Designing a minibinder against ATP synthase subunit delta

The target is ATP synthase subunit delta from Thermotogota, possibly a single domain of it.

Target sequence: MRFSAVAGRYARALLNVAIEKEKEEEYLRFLDLVCQIYESSRELFDNPILKPEKKISLIKEIMKSFGQEMDEFQERFLTLVFERKRQKLLRNIRDLFEYEKILSEQKVPANLSIAHSPEDEELSLLRKFVRKYALKDPVFDISIDESLIAGALVEFEGFRLDTTVQGRLKRIAREALKRGEMS

Starting binder sequence: DLSREVLRLISGDGEFYLEDGSVRIVSPDGSAVVIPVSSPRAQKELAYALYRLMRDDMEDDAEEIKRRILA

This is the structural model for those sequences.
């Protein structure tokens, strides 16, 4: 997957429009659908012989068949993307739009690695902890990692909380090696 | 430090690519740095960290794009 500063510029621009129009969720759904349309027919949309206006008109018609209308700002956005032949960045733009949207909602993306599926109480405590430090609501991306043995590893905004048994054992082992090396 | 080298490599229109087990950063002159990652989650975190470093260079261009959308 390719990442570029150009995709970030488009994502931030579109999110700022969406915030102004109070349509952030609608614009994310727009990007999701556009990405699916593009990815299902890349050769068509990447073909330089087909004019941008025709490509956008086709996307509009397909969106209509899914019950979605393209507004005038969404249309101008796609016009700018296709005129500059940047449609290959659409997936990157969508992912960065969602990332920027989370940040703008005073939420924080947080990675939660845990040895076993967490109970609701444990999740509630982890959310409270992140709120206390970040002053923002976490959006957890949860993964199960049995190599942790027990406990949780939480990462957000460069902060790392490691309460796992694996982490504890590694710290104990490092202390034992330090004492052995003092000889 | 690594952050300074990464900033130099992706300044302007630099790009980076998420590959299996690594992130490859390519400068416009074609030079590259490959950063191995331990997991898909570490790769995603590195990708968004790199994106945050690029954000400071985007503000004027993002505002111009916004103006063209709203015009």
């Amino acid at each position: 997957m390719r990442f570029s500063a150009v995709a970030g510029r488009y994502a931030r621009a579109l999110l700022n429009v969406a915030i102004e129009k109070e349509k952030e969720e609608e614009y994310l759904r727009f990007l999701d659908l556009v990405c699916q349309i593009y990815e299902s027919s890349r050769e068509l949309f990447d073909n330089p012989i087909l004019k941008p206006e025709k490509k956008i008109s086709l996307i509009k018609e397909i969106m209509k068949s899914f019950g979605q209308e393209m507004d005038e700002f969404q249309e101008r956005f796609l016009t700018l993307v296709f005129e500059r032949k940047r449609q290959k960045l659409l997936r990157n733009i969508r992912d960065l739009f969602e990332y920027e949207k989370i940040l703008s909602e005073q939420k924080v993306p947080a990675n939660l690695s845990i040895a076993h599926s967490p109970e609701d109480e444990e999740l509630s405590l982890l959310r409270k902890f992140v709120r206390k430090y970040a002053l923002k609501d976490p959006v957890f991306d949860i993964s199960i990692d049995e190599s942790l043995i027990a406990g949780a590893l939480v990462e957000f905004e460069g902060f790392r909380l490691d309460t796992t048994v694996q982490g504890r054992l590694k710290r104990i082992a490092r202390e034992a090696l330090k004492r052995g090396e003092m000889s | 430090d690594l952050s300074r080298e990464v900033l130099r490599l992706i300044s302007g229109d630099g790009e980076f690519y998420l590959e299996d087990g690594s992130v490859r950063i390519v400068s416009p002159d074609g030079s590259a740095v490959v950063i191995p990652v331990s997991s898909p989650r570490a790769q995603k975190e590195l990708a968004y960290a790199l994106y945050r470093l690029m954000r400071d260079d985007m503000e004027d261009d993002a505002e111009e794009i916004k103006r063209r959308i709203l015009a």

All structures here are predictions, and each effect on binding is computed from the modelled interface rather than measured.

1. We begin by changing Glu45 to Ala in the binder's second helix, where the glutamate has no stable contact with the target. The mutation is predicted to be neutral. Alanine makes no lasting contact either, and the starting design remains the running best.

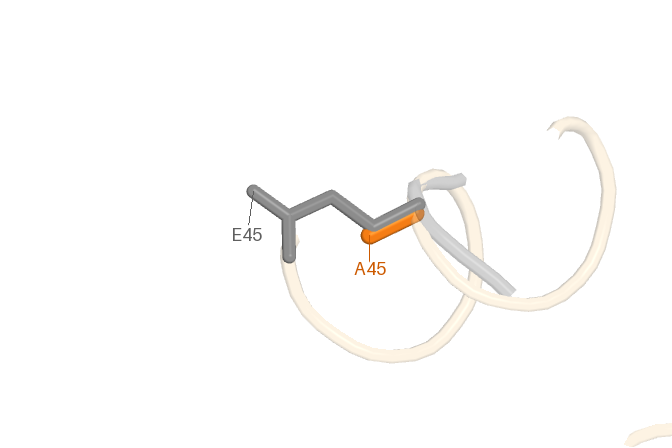
Glu45 to Ala, with the old side chain gray and the new one orange; target residues, blue when drawn, are out of range here. Dashes in these pictures mark polar contacts in a single prediction; the text follows the consensus of the predictions, so the two can differ.

2. This design changes Arg41 to Leu, Lys44 to Asn, Tyr51 to Lys and Arg55 to Ile, all in the second helix. Only the last two engage the target: Tyr51 lies against its Gly8, Leu96 and Tyr99 and hydrogen-bonds to Glu100, while Arg55 touches its Arg12 and forms a salt bridge with Glu100. By the model, the design is far less likely to bind. No reliable complex emerges, plausibly because those contacts are lost, though no single mutation can be blamed.

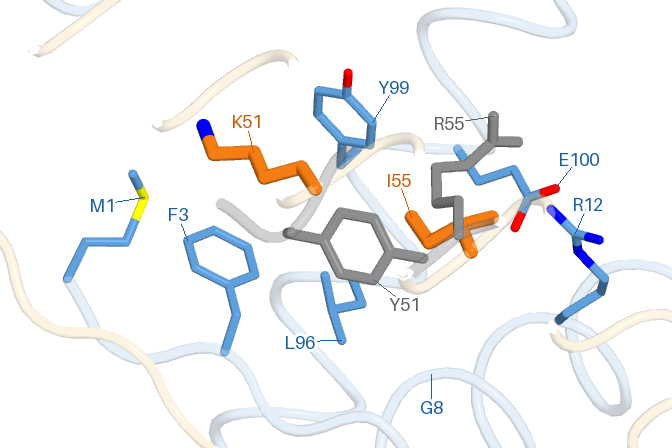
Tyr51 to Lys and Arg55 to Ile, near target Arg12, Leu96, Tyr99 and Glu100.

3. Now we change only Tyr51 to His, replacing the ring that meets target Leu96, Tyr99 and Glu100. This is expected to hurt badly, and the binder can no longer be placed with confidence. The smaller, more polar histidine probably cannot both fill the site and reach Glu100.

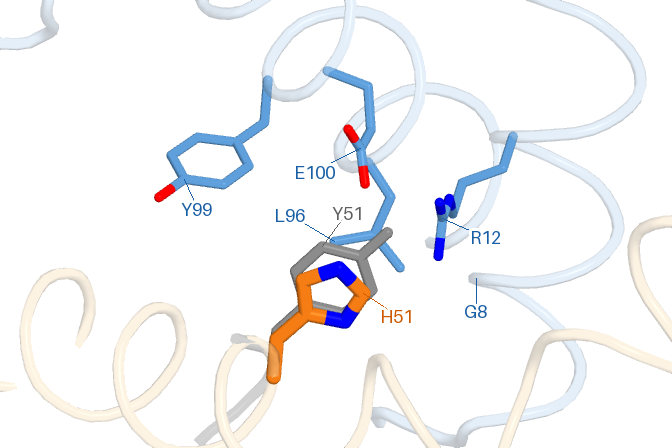
Tyr51 to His, among target Gly8, Leu96, Tyr99 and Glu100.

4. Arg41 to Met replaces a second-helix residue with no steady partner on the target. It is predicted to be harmless. Methionine finds no partner either, and the mutation is not kept.

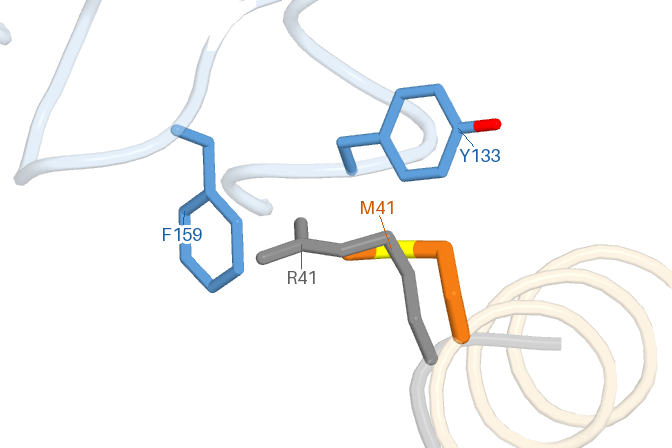
Arg41 to Met, with target Tyr133 and Phe159.

5. Further along the helix comes Ile65 to Pro, where isoleucine rests against target Arg9, Tyr10 and Ala13. The mutation is predicted to be strongly deleterious. No convincing pose remains, likely because proline both disrupts the helix and removes hydrophobic packing.

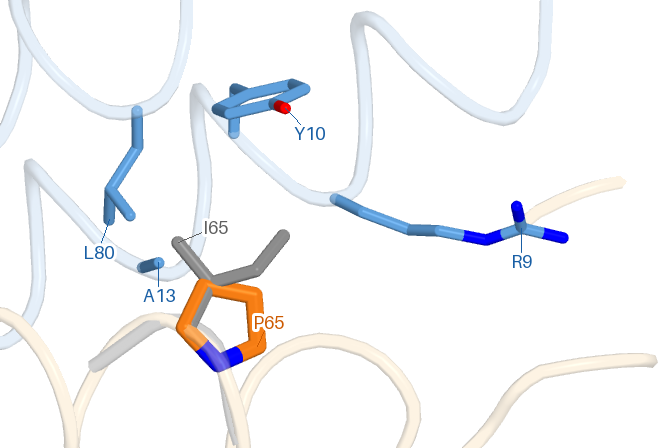
Ile65 to Pro, beside target Arg9, Tyr10, Ala13 and Leu80.

6. The same helix now takes Ala47 to Val, Asp61 to Glu, Lys66 to Asn and Leu70 to Glu. On the target, the original residues respectively touch Phe3, pair with Arg9, pair with Glu20, and cover Val17 and Phe73. Together the mutations are predicted to be very harmful. The binding mode becomes uncertain; a charge on a hydrophobic patch and a lost salt bridge are possible causes, but neither is isolated.

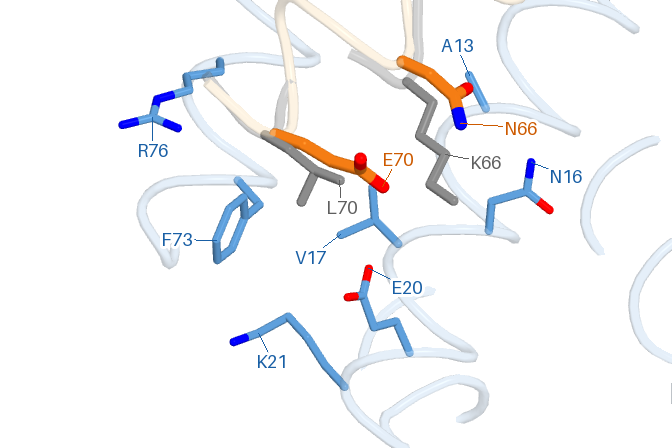
Leu70 to Glu and Lys66 to Asn, with target Asn16, Val17, Glu20 and Phe73.

7. Ile69 to Trp alters a residue near the helix's end that nestles against target Val17, Phe73 and Phe77, its backbone hydrogen-bonded to Arg76. The model finds this design much less likely to bind and gives it no dependable pose. Tryptophan is presumably too bulky for the pocket.

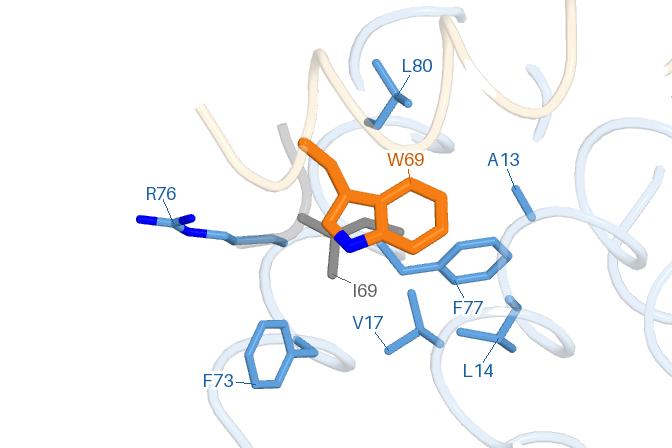
Ile69 to Trp, with target Val17, Phe73, Arg76 and Phe77.

8. Still working from the starting design, we change Asp56 to Arg, at a second-helix position without stable target contacts. The mutation is expected to help, and this becomes the running best. Binder Met58 gains a contact with target Arg12, but the new arginine has no steady partner, so the contacts offer little explanation.

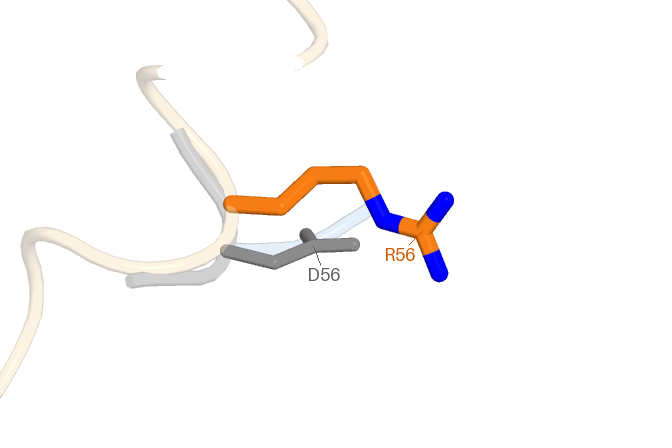
Asp56 to Arg, with no target residue close enough to draw.

9. Gly14 to Met changes a binder loop residue whose backbone hydrogen-bonds to that of target Ala5. The predicted effect is neutral, so glycine stays. Methionine only grazes target Ser4 and Ala5. Binder Glu15 loses its contact with target Ser4 while binder Tyr48 gains one with target Leu96, changes that may offset each other.

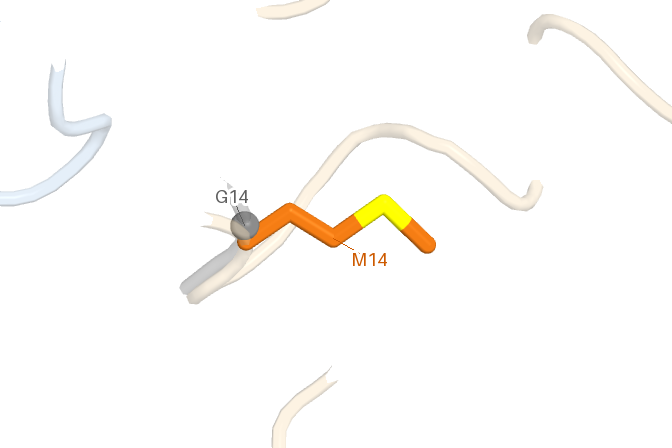
Gly14 to Met, with no target residue in drawing range.

10. Asp61 to Lys reverses the charge of a second-helix residue that forms a salt bridge with target Arg9. The design is far more likely to bind, by the model, and becomes the running best. Lysine still lies against Arg9, now like charge beside like, so local chemistry does not explain the gain. Elsewhere, binder Gly12 loses a hydrogen bond to Arg9, and binder Tyr48 trades target Tyr99 for Leu103, Lys136 and Glu157. The benefit may come from this wider rearrangement.

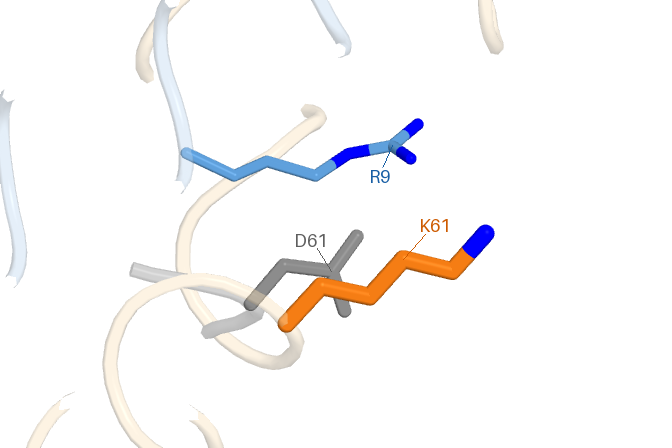
Asp61 to Lys, beside target Arg9.

11. Next we combine Tyr17 to Thr in the first strand with Tyr48 to Glu, Ala49 to Gln and Met58 to Gln in the second helix. Tyr17 touches target Arg2; Tyr48 meets target Leu103, Ala134 through Lys136, and Glu157; Ala49 has no steady partner; and Met58 covers target Ala5, Gly8 and Arg9. The set is predicted to be beneficial and is carried forward. Thr17 still touches Arg2, Glu48 forms a salt bridge with Lys136, Gln49 hydrogen-bonds to the Glu157 backbone, and Gln58 to Arg9. These polar links may account for the gain, although no mutation can be credited alone.

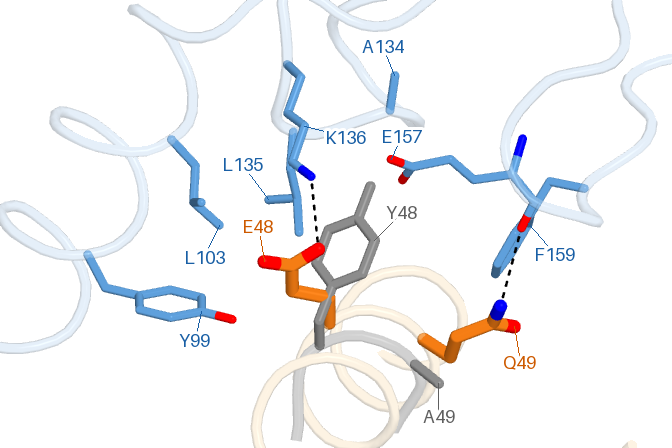
Tyr48 to Glu and Ala49 to Gln, with target Leu103, Lys136, Glu157 and Phe159.

12. Gly21 to Ser falls in a binder loop, at a position with no lasting target contact. It is expected neither to help nor to hurt. Serine also stays clear of the target, and the running best is unchanged.

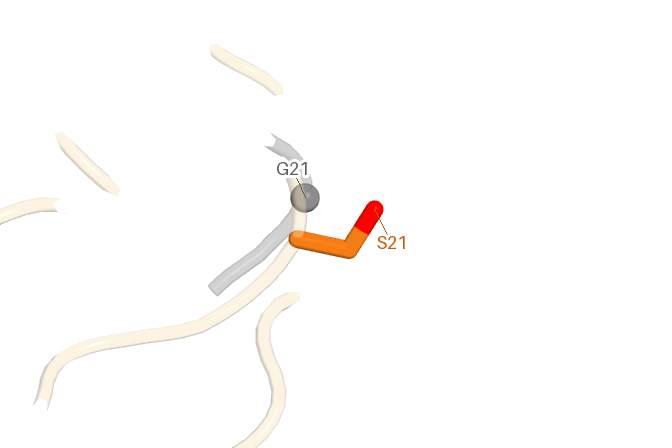
Gly21 to Ser, with no target residue near enough to show.

13. Gln49 to Arg replaces the binder glutamine that hydrogen-bonds to the backbone of target Glu157. The mutation is predicted to be harmless but is not adopted. Arginine leans on target Phe159 instead, and binder Ala47 touches target Phe3 again, perhaps an even trade.

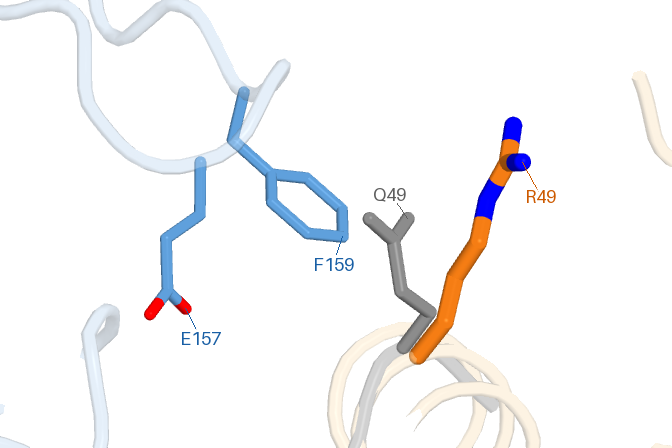
Gln49 to Arg, with target Glu157 and Phe159.

14. Ala62 to Phe enlarges a second-helix residue that touches target Arg9. By the model, binding is about as likely as before, so alanine stays. The ring reaches target Arg12, Ala13 and Asn16, while binder Ala71 loses its hydrogen bond to target Arg76. There seems to be room for bulk, but no net reward.

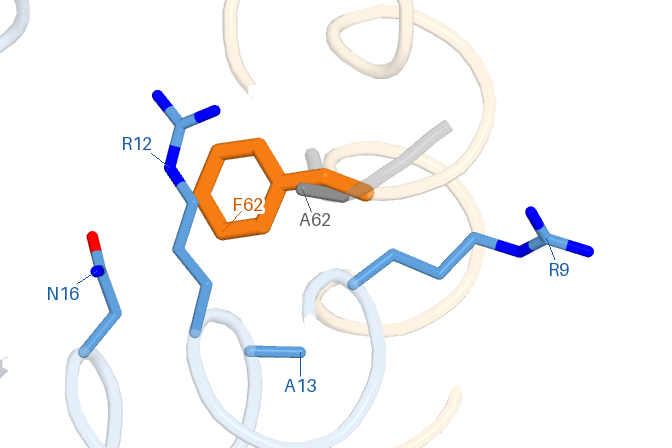
Ala62 to Phe, with target Arg9, Arg12, Ala13 and Asn16.

15. In the same helix, Glu59 to Ala removes salt bridges to target Arg12 and Lys132. This is predicted to be neutral, and the running best stands. Alanine touches target Tyr133, and binder Arg55 gains hydrogen bonds to the target backbone there and at Ala134, which may compensate.

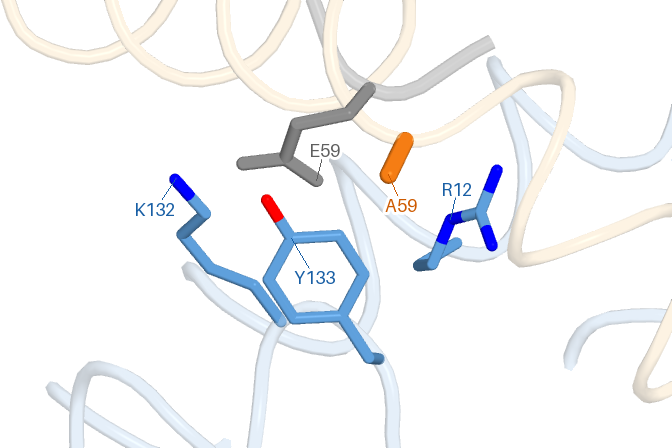
Glu59 to Ala, with target Arg12, Lys132 and Tyr133.

16. Ile69 to Lys revisits the binder residue seated against target Ala13, Val17, Phe73 and Phe77. The mutation is predicted to be highly deleterious. No credible complex forms, probably because burying a charge in this hydrophobic pocket is costly.

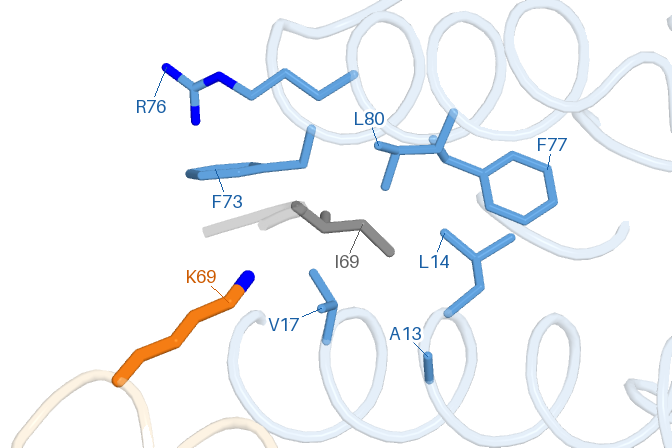
Ile69 to Lys, with target Ala13, Val17, Phe73 and Phe77.

17. This design changes Phe16 to Met in the first strand, plus Arg52 to Asn, Arg55 to Glu and Glu59 to Leu in the second helix. Phe16 meets target Phe3 through both backbone and side chain. The other three form salt bridges, respectively with target Glu157, with Glu100, and with Arg12 and Lys132. The combination is expected to hurt greatly, and no trustworthy pose survives. Placing Glu55 opposite target Glu100 may contribute, but the effects cannot be separated.

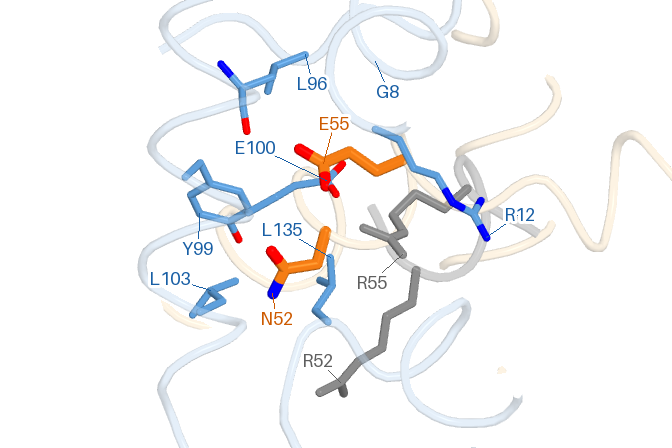
Arg55 to Glu and Arg52 to Asn, with target Arg12, Tyr99, Glu100 and Leu135.

The best overall is design 11, which the model finds far more likely to bind than the start. It carries Tyr17 to Thr, Tyr48 to Glu, Ala49 to Gln, Asp56 to Arg, Met58 to Gln and Asp61 to Lys.

Final binder sequence: DLSREVLRLISGDGEFTLEDGSVRIVSPDGSAVVIPVSSPRAQKELAEQLYRLMRRDQEDKAEEIKRRILA

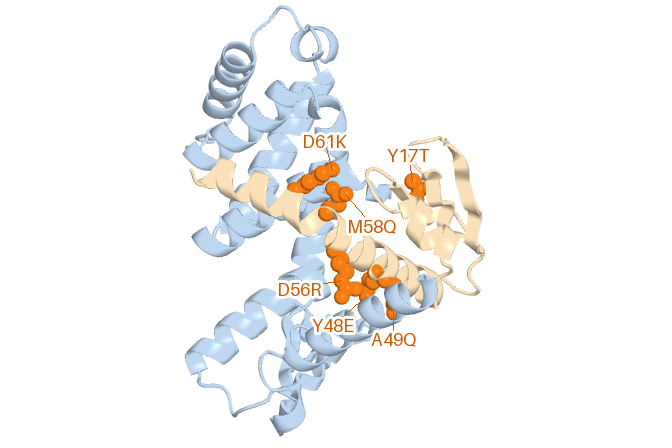
The final complex, with the target pale blue, the binder pale orange and the mutated side chains as orange spheres.

The predictions favor a binder whose residues 14 to 18 pair with the backbone of the target's N-terminus while its second helix supplies most side-chain contacts. The clearest preferences are Tyr51, large and able to hydrogen-bond to target Glu100, and the aliphatic Ile65 and Ile69, against the surface around target Ala13, Val17 and Phe77. The binder's hydrophobic Phe16 and Leu70 and salt-bridging Arg52, Arg55 and Lys66 also look worth keeping, though they are changed only in groups.

The model also prefers Arg56 and Lys61 to aspartates, for reasons the contacts leave unclear, although Arg56 reaches target Tyr133 and Arg160 in the final complex. Polar residues at binder positions 17, 48, 49 and 58 are favored as a set, while positions 14, 21, 41, 45, 49, 59 and 62 tolerate the single mutations tried. The predictions argue against a smaller ring at 51, proline at 65, and a very bulky or charged side chain at 69.